User: The target is a nuclear pore complex subunit from Bacteroidota.

Target sequence: MEPLLIEKTDDTPGIHFDPAQNIFQIAGKSMPENPVKFYSKVFEWLNTFSSEVDSGTSILLNVRFDYFNTASSKLFLDLLDLFAELVEAGATVKVLWNYRKGDDDMKDAGEEYAEMVEIPFEYKEN

Starting minibinder: QSEEIIEVFWELLREALEEMKEEVEEEYEDEDEAEEVLEEMEKEFIQDAIDVFEEALEYGDDEDYLKRFMRFLLNRYLRRFRRRR

A model of the two together, with the target as the first chain:
């Protein structure tokens, strides 16, 4: 399956999903002008991947948002739900939630997501 | 159909605002001070909730999803409030 490569911009995160290299990364700021249009590309890729993922696949989703607005926070919950579906298909999924030192709001967001999805989170202060 | 989801949204929003009011008022002895804080928090919260709901209508999100997201949004506002006090 071809990797998903979306370059980071000032307003949108960089996304690098490459199962062959076992890379699953999201990083940067998320305040796209059209949030649904931006994230639909990611959802389409994940829906295709879910039909191809093998039982026993291990995924570490490495997330480092510098900032995200409320619309993005909703769409990211959709994204996590798709990763949770991979767990039901037999994959092991863990989220590495990065936050900067002193960014209590970002840390809290990770903890809130962890309470809403059945995916284990690890937290990393940067 | 869409009228039902609109009613659900307004009920969820009203319940969230009521909870926000209760939590903020518990932290202040002066009712006027609580109201000043609440006016800005409520304005921002309502704007955020409506913006997300407009997209949810377009893409057919269901009642359970709206409940999950409203709880997420409220908890973020309350945690910010408690830290800044």
């Amino acid at each position: 399956m071809e990797p998903l490569l979306i370059e980071k911009t000032d307003d949108t995160p960089g996304i690098h999903f490459d199962p062959a290299q076992n890379i699953f990364q999201i990083a940067g700021k998320s305040m796209p002008e059209n949030p649904v249009k931006f994230y639909s590309k990611v959802f389409e890729w994940l829906n295709t991947f879910s039909s191809e993922v093998d039982s026993g696949t291990s995924i570490l989703l490495n997330v480092r948002f510098d900032y995200f607005n409320t619309a993005s926070s909703k769409l990211f919950l959709d994204l996590l739900d798709l990763f949770a579906e991979l767990v039901e298909a037999g994959a092991t999924v863990k989220v590495l939630w990065n936050y900067r030192k002193g960014d209590d709001d970002m840390k809290d967001a990770g903890e809130e997501y962890a309470e809403m999805v059945e995916i284990p989170f690890e937290y990393k202060e940067n | 159909q869409s009228e039902e989801i609109i009613e659900v949204f307004w009920e969820l929003l009203r319940e969230a605002l009521e909870e926000m009011k209760e939590e903020v008022e518990e932290e202040y002895e002066d009712e006027d001070e609580a109201e000043e804080v609440l006016e800005e928090m409520e304005k921002e919260f309502i704007q955020d909730a409506i913006d997300v709901f407009e997209e949810a209508l377009e893409y057919g999100d269901d009642e359970d999803y709206l409940k999950r997201f409203m709880r997420f949004l409220l908890n973020r506002y309350l945690r910010r409030f408690r830290r800044r006090r």

Model: Every structure here is a model, and every binding outcome is predicted rather than measured.

User: What would you expect from mutating binder Ala56 to Asp and Arg76 to Val in the first round?

Model: Expect roughly unchanged binding. Asp56, in helix 2, only grazes target Lys74, as alanine does. Val76, in helix 3, gives up the salt bridge to target Asp105, and binder Tyr65 loses contacts with target Lys74 and Leu77. The contacts don't explain why these losses cost so little. The starting design remains the current lead.

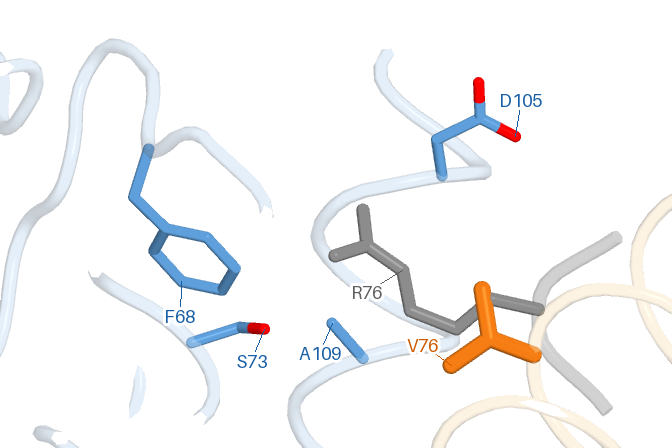
Arg76 to Val, with the old side chain gray, the new one orange, and target Phe68, Ser73, Asp105 and Ala109 blue. Here and below, any dashes link polar atoms that lie close in one sampled model; the text counts only contacts that most of the models share.

User: In short, what is the expected effect of Arg80 to Gln?

Model: It is expected to diminish binding. Arg80, late in helix 3, rests against target Asp105 and forms a salt bridge with it. Neutral glutamine cannot pair charges, which may explain the drop, but the mutant's placement is too uncertain to tell.

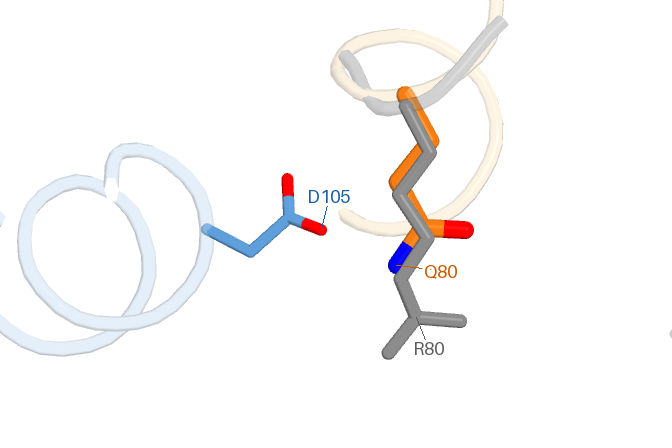
Arg80 to Gln, shown with target Asp105.

User: Pick the word for binding after Phe69 to Leu: stronger or weaker?

Model: Weaker, by a large predicted margin. Phe69, in helix 3, lies against target Thr70, Ser73 and Lys74. Shorter, branched leucine may cover that patch poorly, though there is no reliable model of its contacts.

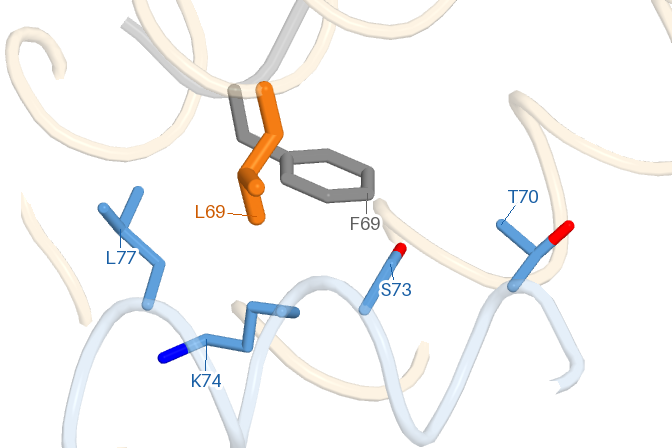
Phe69 to Leu, with target Thr70, Ser73, Lys74 and Leu77.

User: Does Val52 to Ile with Arg76 to Asn make a better binder than the current lead?

Model: No, it is predicted to be a much poorer one. Val52, in helix 2, sits against target Thr70 and Lys74, while binder Arg76 pairs with target Asp105. The mutant cannot be placed with confidence, and the effects of the two mutations cannot be separated.

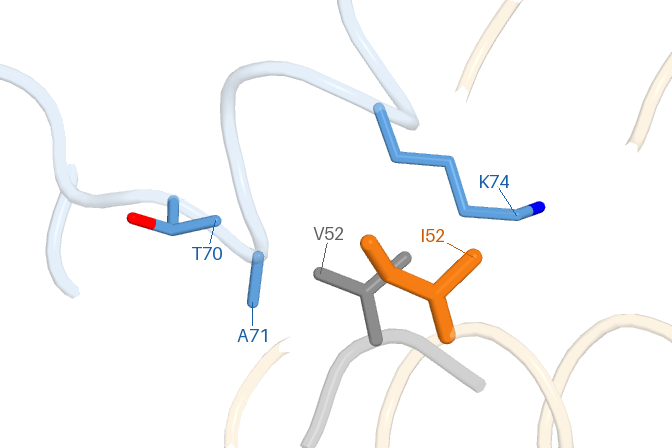
Val52 to Ile, with target Thr70, Ala71 and Lys74.

User: What would you expect from Tyr59 to Gln?

Model: Expect stronger binding, probably. Tyr59, in helix 2, leans on target Val36, whereas glutamine hydrogen-bonds to target Lys74. That lysine also gains packing from binder Glu55 and a hydrogen bond from binder Tyr65, so the benefit may come from surrounding it more fully. This becomes the current lead.

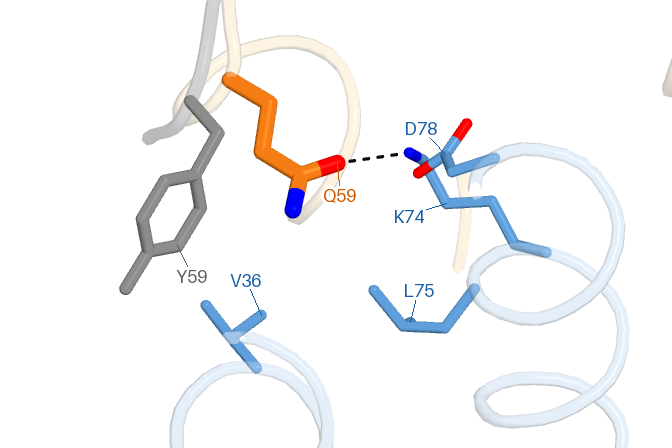
Tyr59 to Gln, with target Val36, Lys74, Leu75 and Asp78.

User: What is the expected effect of Glu55 to Phe with Arg76 to Leu?

Model: The pair is expected to enhance binding. In helix 2, Glu55 touches target Val36 and Lys74, while phenylalanine covers the target's nonpolar Pro35, Val36 and Ala71. Leu76 trades the salt bridge to target Asp105 for packing against target Asp108 and Glu112, keeping contact with Ala109. Both plausibly bury more nonpolar surface, but neither can take sole credit. Both join the current lead.

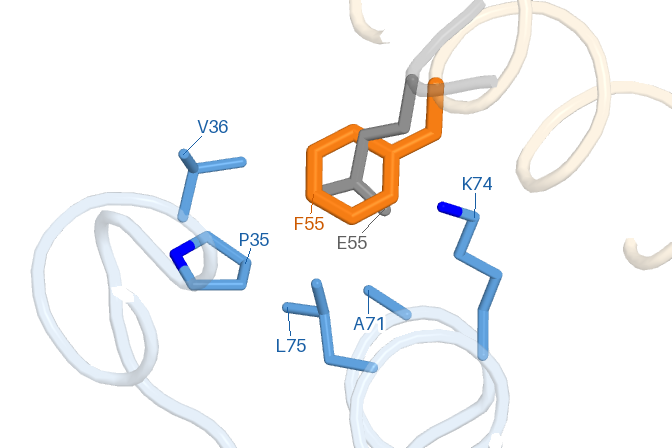
Glu55 to Phe, with target Pro35, Val36, Ala71, Lys74 and Leu75.

User: Stronger or weaker with Val52 to Leu?

Model: Weaker, the prediction says. Leucine meets target Thr70 and Lys74 just as valine does, but binder Asp48 loses its hold on target Thr70, and binder Tyr65 its packing against target Asp78. Despite new contacts from binder Arg68 and Phe69, the larger side chain seems to unsettle its neighbors.

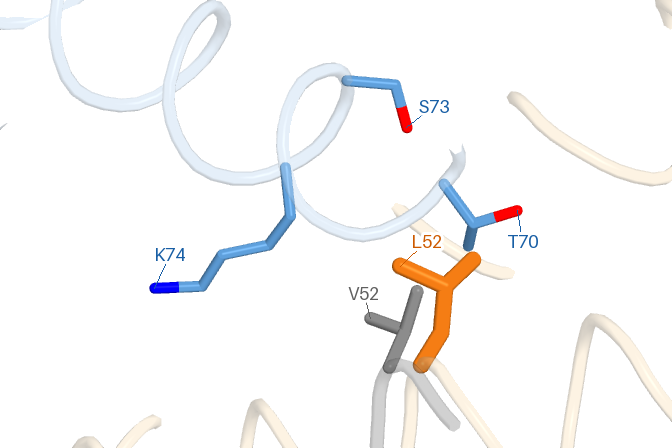
Val52 to Leu, with target Thr70, Ser73 and Lys74.

User: Is the Phe69 to Val version a better binder than the current lead?

Model: No, it is predicted to be far poorer. The ring presses on target Ser73 and Lys74, whereas valine scarcely reaches Lys74 and Leu77. Binder Tyr65 and Arg79 lose contacts too, suggesting that an underfilled site here loosens much of helix 3.

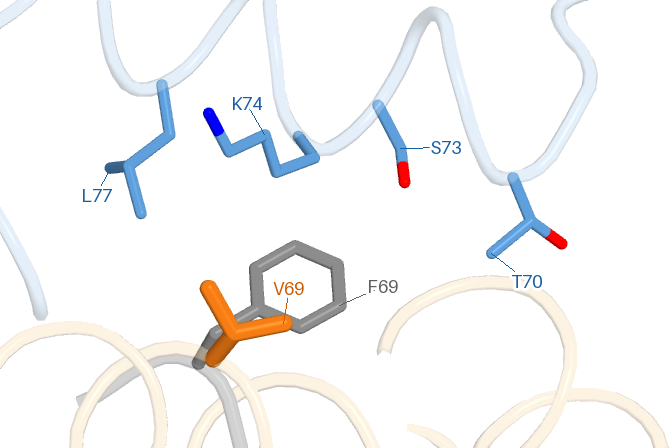
Phe69 to Val, with target Thr70, Ser73, Lys74 and Leu77.

User: What would you expect if the mutation is Asp61 to Tyr?

Model: Expect much weaker binding. Asp61, in the loop between helices 2 and 3, forms a salt bridge with target Lys74. Tyrosine instead lies against that lysine and hydrogen-bonds to target Asp78, while binder Arg79 loses contacts farther away. The new interactions apparently cannot make up for the lost charge pairing.

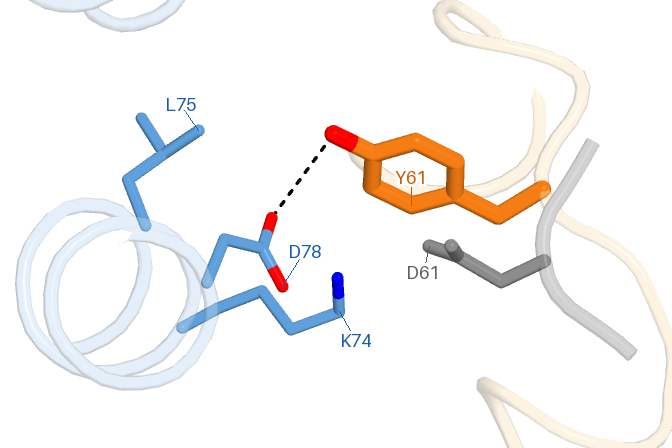
Asp61 to Tyr, with target Lys74, Leu75 and Asp78.

User: Briefly, what should Leu76 to Ile with Arg83 to Asp do?

Model: They are expected to diminish binding sharply. Arg83, near the end of helix 3, forms salt bridges with target Asp104, Asp105 and Asp108. Aspartate puts a negative charge beside that acidic cluster, so repulsion is likely. However, Ile76 also loses leucine's contact with target Asp108, and either mutation could contribute.

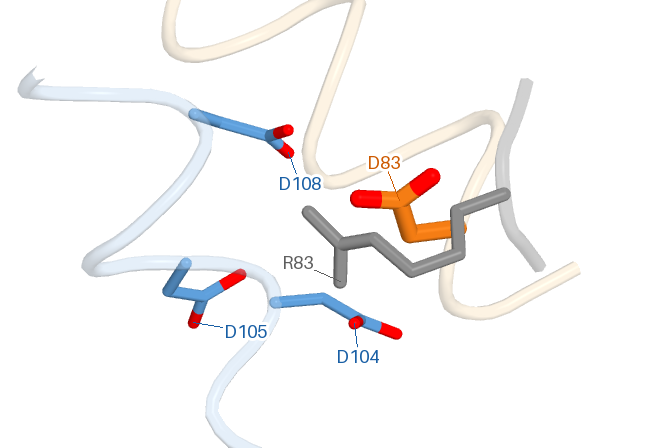
Arg83 to Asp, with target Asp104, Asp105 and Asp108.

User: Which word fits Asp48 to Glu, stronger or weaker?

Model: Neither; predicted binding is about equal. From helix 2, either acid touches target Thr70 and hydrogen-bonds to it, so the extra length seems to add nothing. The current lead keeps Asp48.

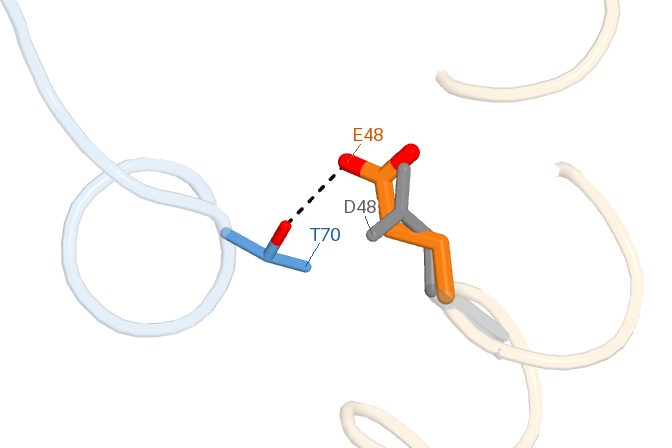
Asp48 to Glu, shown with target Thr70.

User: Does Tyr65 to Ser with Leu76 to Asn beat the current lead?

Model: No, it is computed to be a much poorer binder. Tyr65, early in helix 3, spans target Lys74, Leu77 and Asp78, hydrogen-bonding to Asp78 and the Lys74 backbone. Serine hardly reaches that surface. Asn76 keeps only target Glu112 among leucine's partners, and binder Arg79 and Arg80 lose salt bridges. Reduced packing at both sites may be responsible.

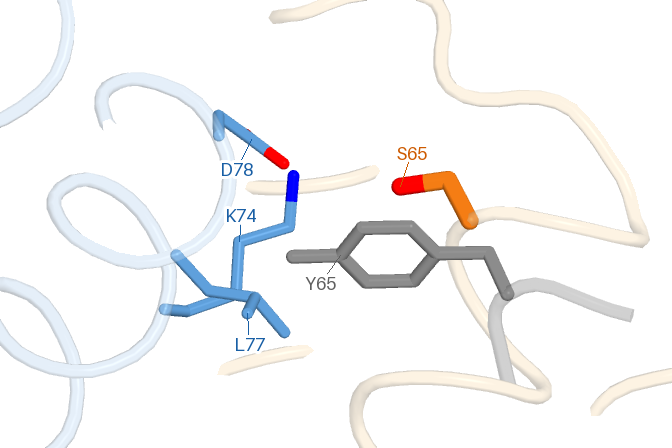
Tyr65 to Ser, with target Lys74, Leu77 and Asp78.

User: What would you expect from a round with Arg14 to Glu?

Model: Expect binding to stay about the same. Position 14 is in helix 1, where neither side chain makes lasting contact with the target, which probably explains why reversing the charge is tolerated. The mutation is not carried forward.

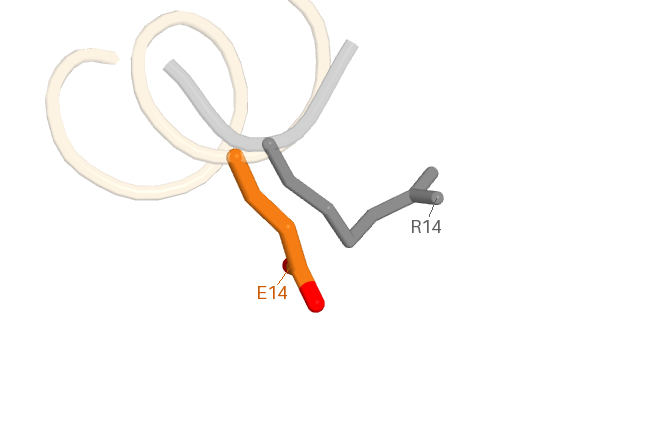
Arg14 to Glu, with no target residue near enough to draw.

User: What is the expected effect of Val52 to Ile with Arg79 to Gly?

Model: They are expected to reduce binding. Ile52 keeps valine's contacts with target Thr70 and Lys74. Glycine removes the salt bridges from Arg79 to target Asp108, Glu111 and Glu112, and may make helix 3 less stable. Binder Arg83 also loses its bridge to target Asp104. The contacts point toward position 79, but neither mutation is tried alone.

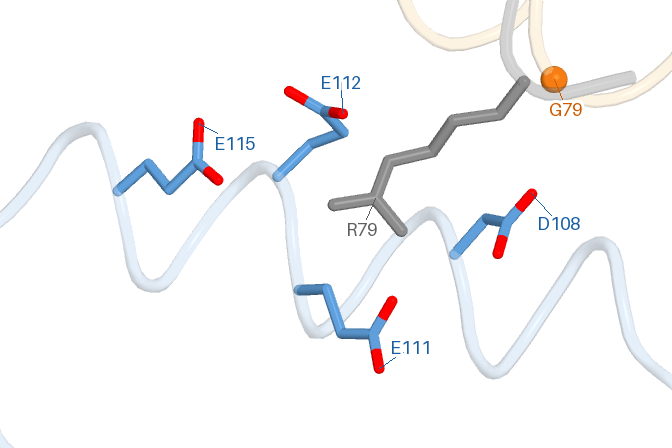
Arg79 to Gly, with target Asp108, Glu111, Glu112 and Glu115.

User: Stronger or weaker for Arg68 to Gln with Arg80 to Leu?

Model: Far weaker, as modelled. Arg68, in helix 3, touches target Leu77, pairs with target Asp81 and hydrogen-bonds to the backbone of target Met116. Binder Arg80 pairs with target Asp105. Removing both charges plausibly lessens attraction to this acidic surface, but the mutant's position is too uncertain to read contacts from.

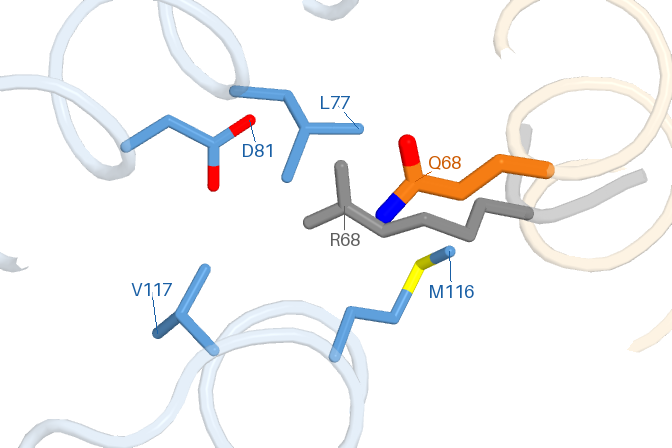
Arg68 to Gln, with target Leu77, Asp81, Met116 and Val117.

User: Is the Ala56 to Met version a better binder than the current lead?

Model: Yes, it is predicted to be the better binder. Alanine only brushes target Lys74, while methionine is long enough to settle against it, perhaps along the lysine's hydrocarbon stem. Binder Phe69 gains contact with target Thr70, though binder Asp48 loses its hydrogen bond there. Binder Tyr65 shifts its backbone partner from target Lys74 to Asp78. Met56 joins the current lead.

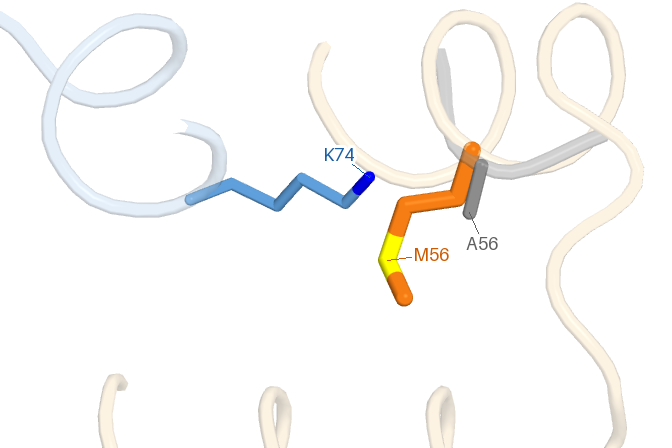
Ala56 to Met, shown with target Lys74.

User: What would you expect from Asp48 to Glu with Asp61 to Tyr?

Model: Expect a large loss of binding. Glu48 restores the hydrogen bond to target Thr70, but Tyr61 gives up the salt bridge to target Lys74 and finds no stable partner. Binder Phe55 and Phe69 also lose some packing. The earlier rounds with each mutation alone suggest that Tyr61 is the main cause.

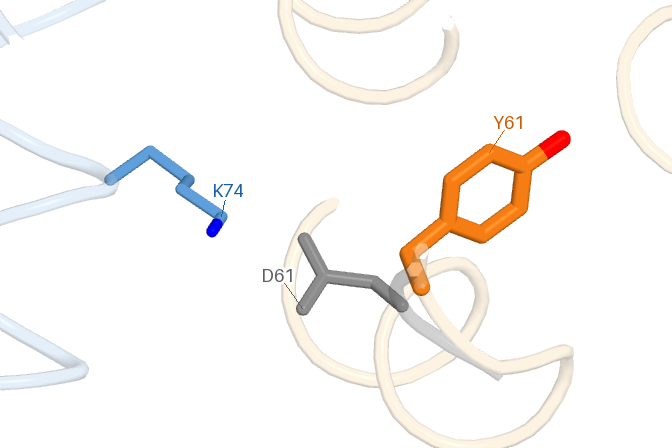
Asp61 to Tyr, shown with target Lys74.

User: In short, what is the expected effect of Phe69 to Met?

Model: It is expected to have essentially no effect. Phenylalanine contacts target Thr70, Ser73 and Lys74, while methionine lies against Lys74 and Leu77. Its long, flexible chain may fill the space in a way that leucine and valine cannot, although those are tried on earlier leads. Phe69 stays.

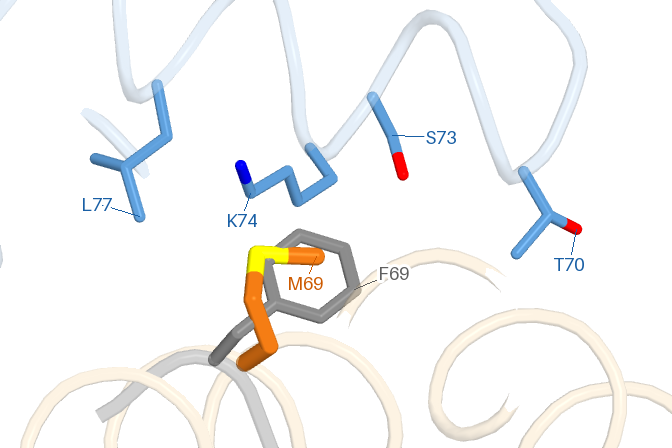
Phe69 to Met, with target Thr70, Ser73, Lys74 and Leu77.

User: Which design is best overall?

Model: The one carrying Tyr59 to Gln, Glu55 to Phe, Arg76 to Leu and Ala56 to Met. It is predicted to bind far better than the start, and its interface is modelled with confidence.

Final sequence: QSEEIIEVFWELLREALEEMKEEVEEEYEDEDEAEEVLEEMEKEFIQDAIDVFEFMLEQGDDEDYLKRFMRFLLNLYLRRFRRRR

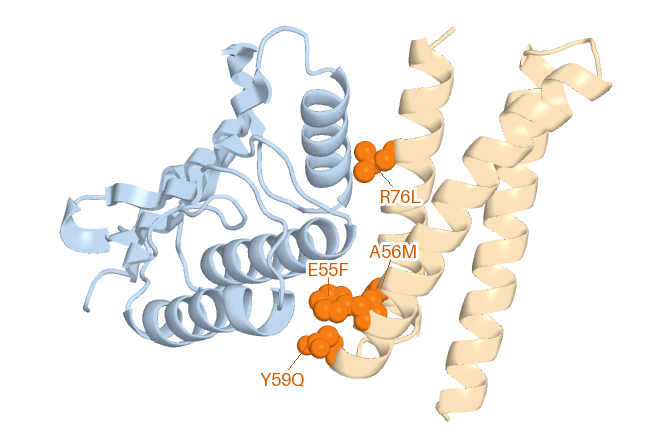
The final complex, with the target pale blue, the binder pale orange and the side chains that differ from the start as orange spheres.

User: What does this target want from a binder?

Model: The predictions favor enclosing target Lys74 with binder Val52, Phe55, Met56, Tyr65 and Phe69, while Asp61 pairs with its charge. Phe55 also covers the nonpolar patch around target Val36. Glutamine is favored over tyrosine at binder position 59, although in the final model it rests on target Val36 without its earlier hydrogen bond.

Along helix 3, the favored design combines nonpolar packing with positive charge. Binder Phe72 lies against target Glu112, Tyr113 and Met116, and binder Leu76 covers target Ala109. Binder Arg68 pairs with target Asp81, while binder Arg79 and Arg83 meet the target's acids from Asp104 to Glu112.

The predictions tolerate glutamate at binder positions 14 and 48, and methionine at 69. They disfavor leucine at 52, tyrosine at 61, glutamine at 80, and leucine or valine at 69. On the less certain evidence of paired mutations, they also favor keeping Tyr65 large and the arginines at 68, 79 and 83 in place.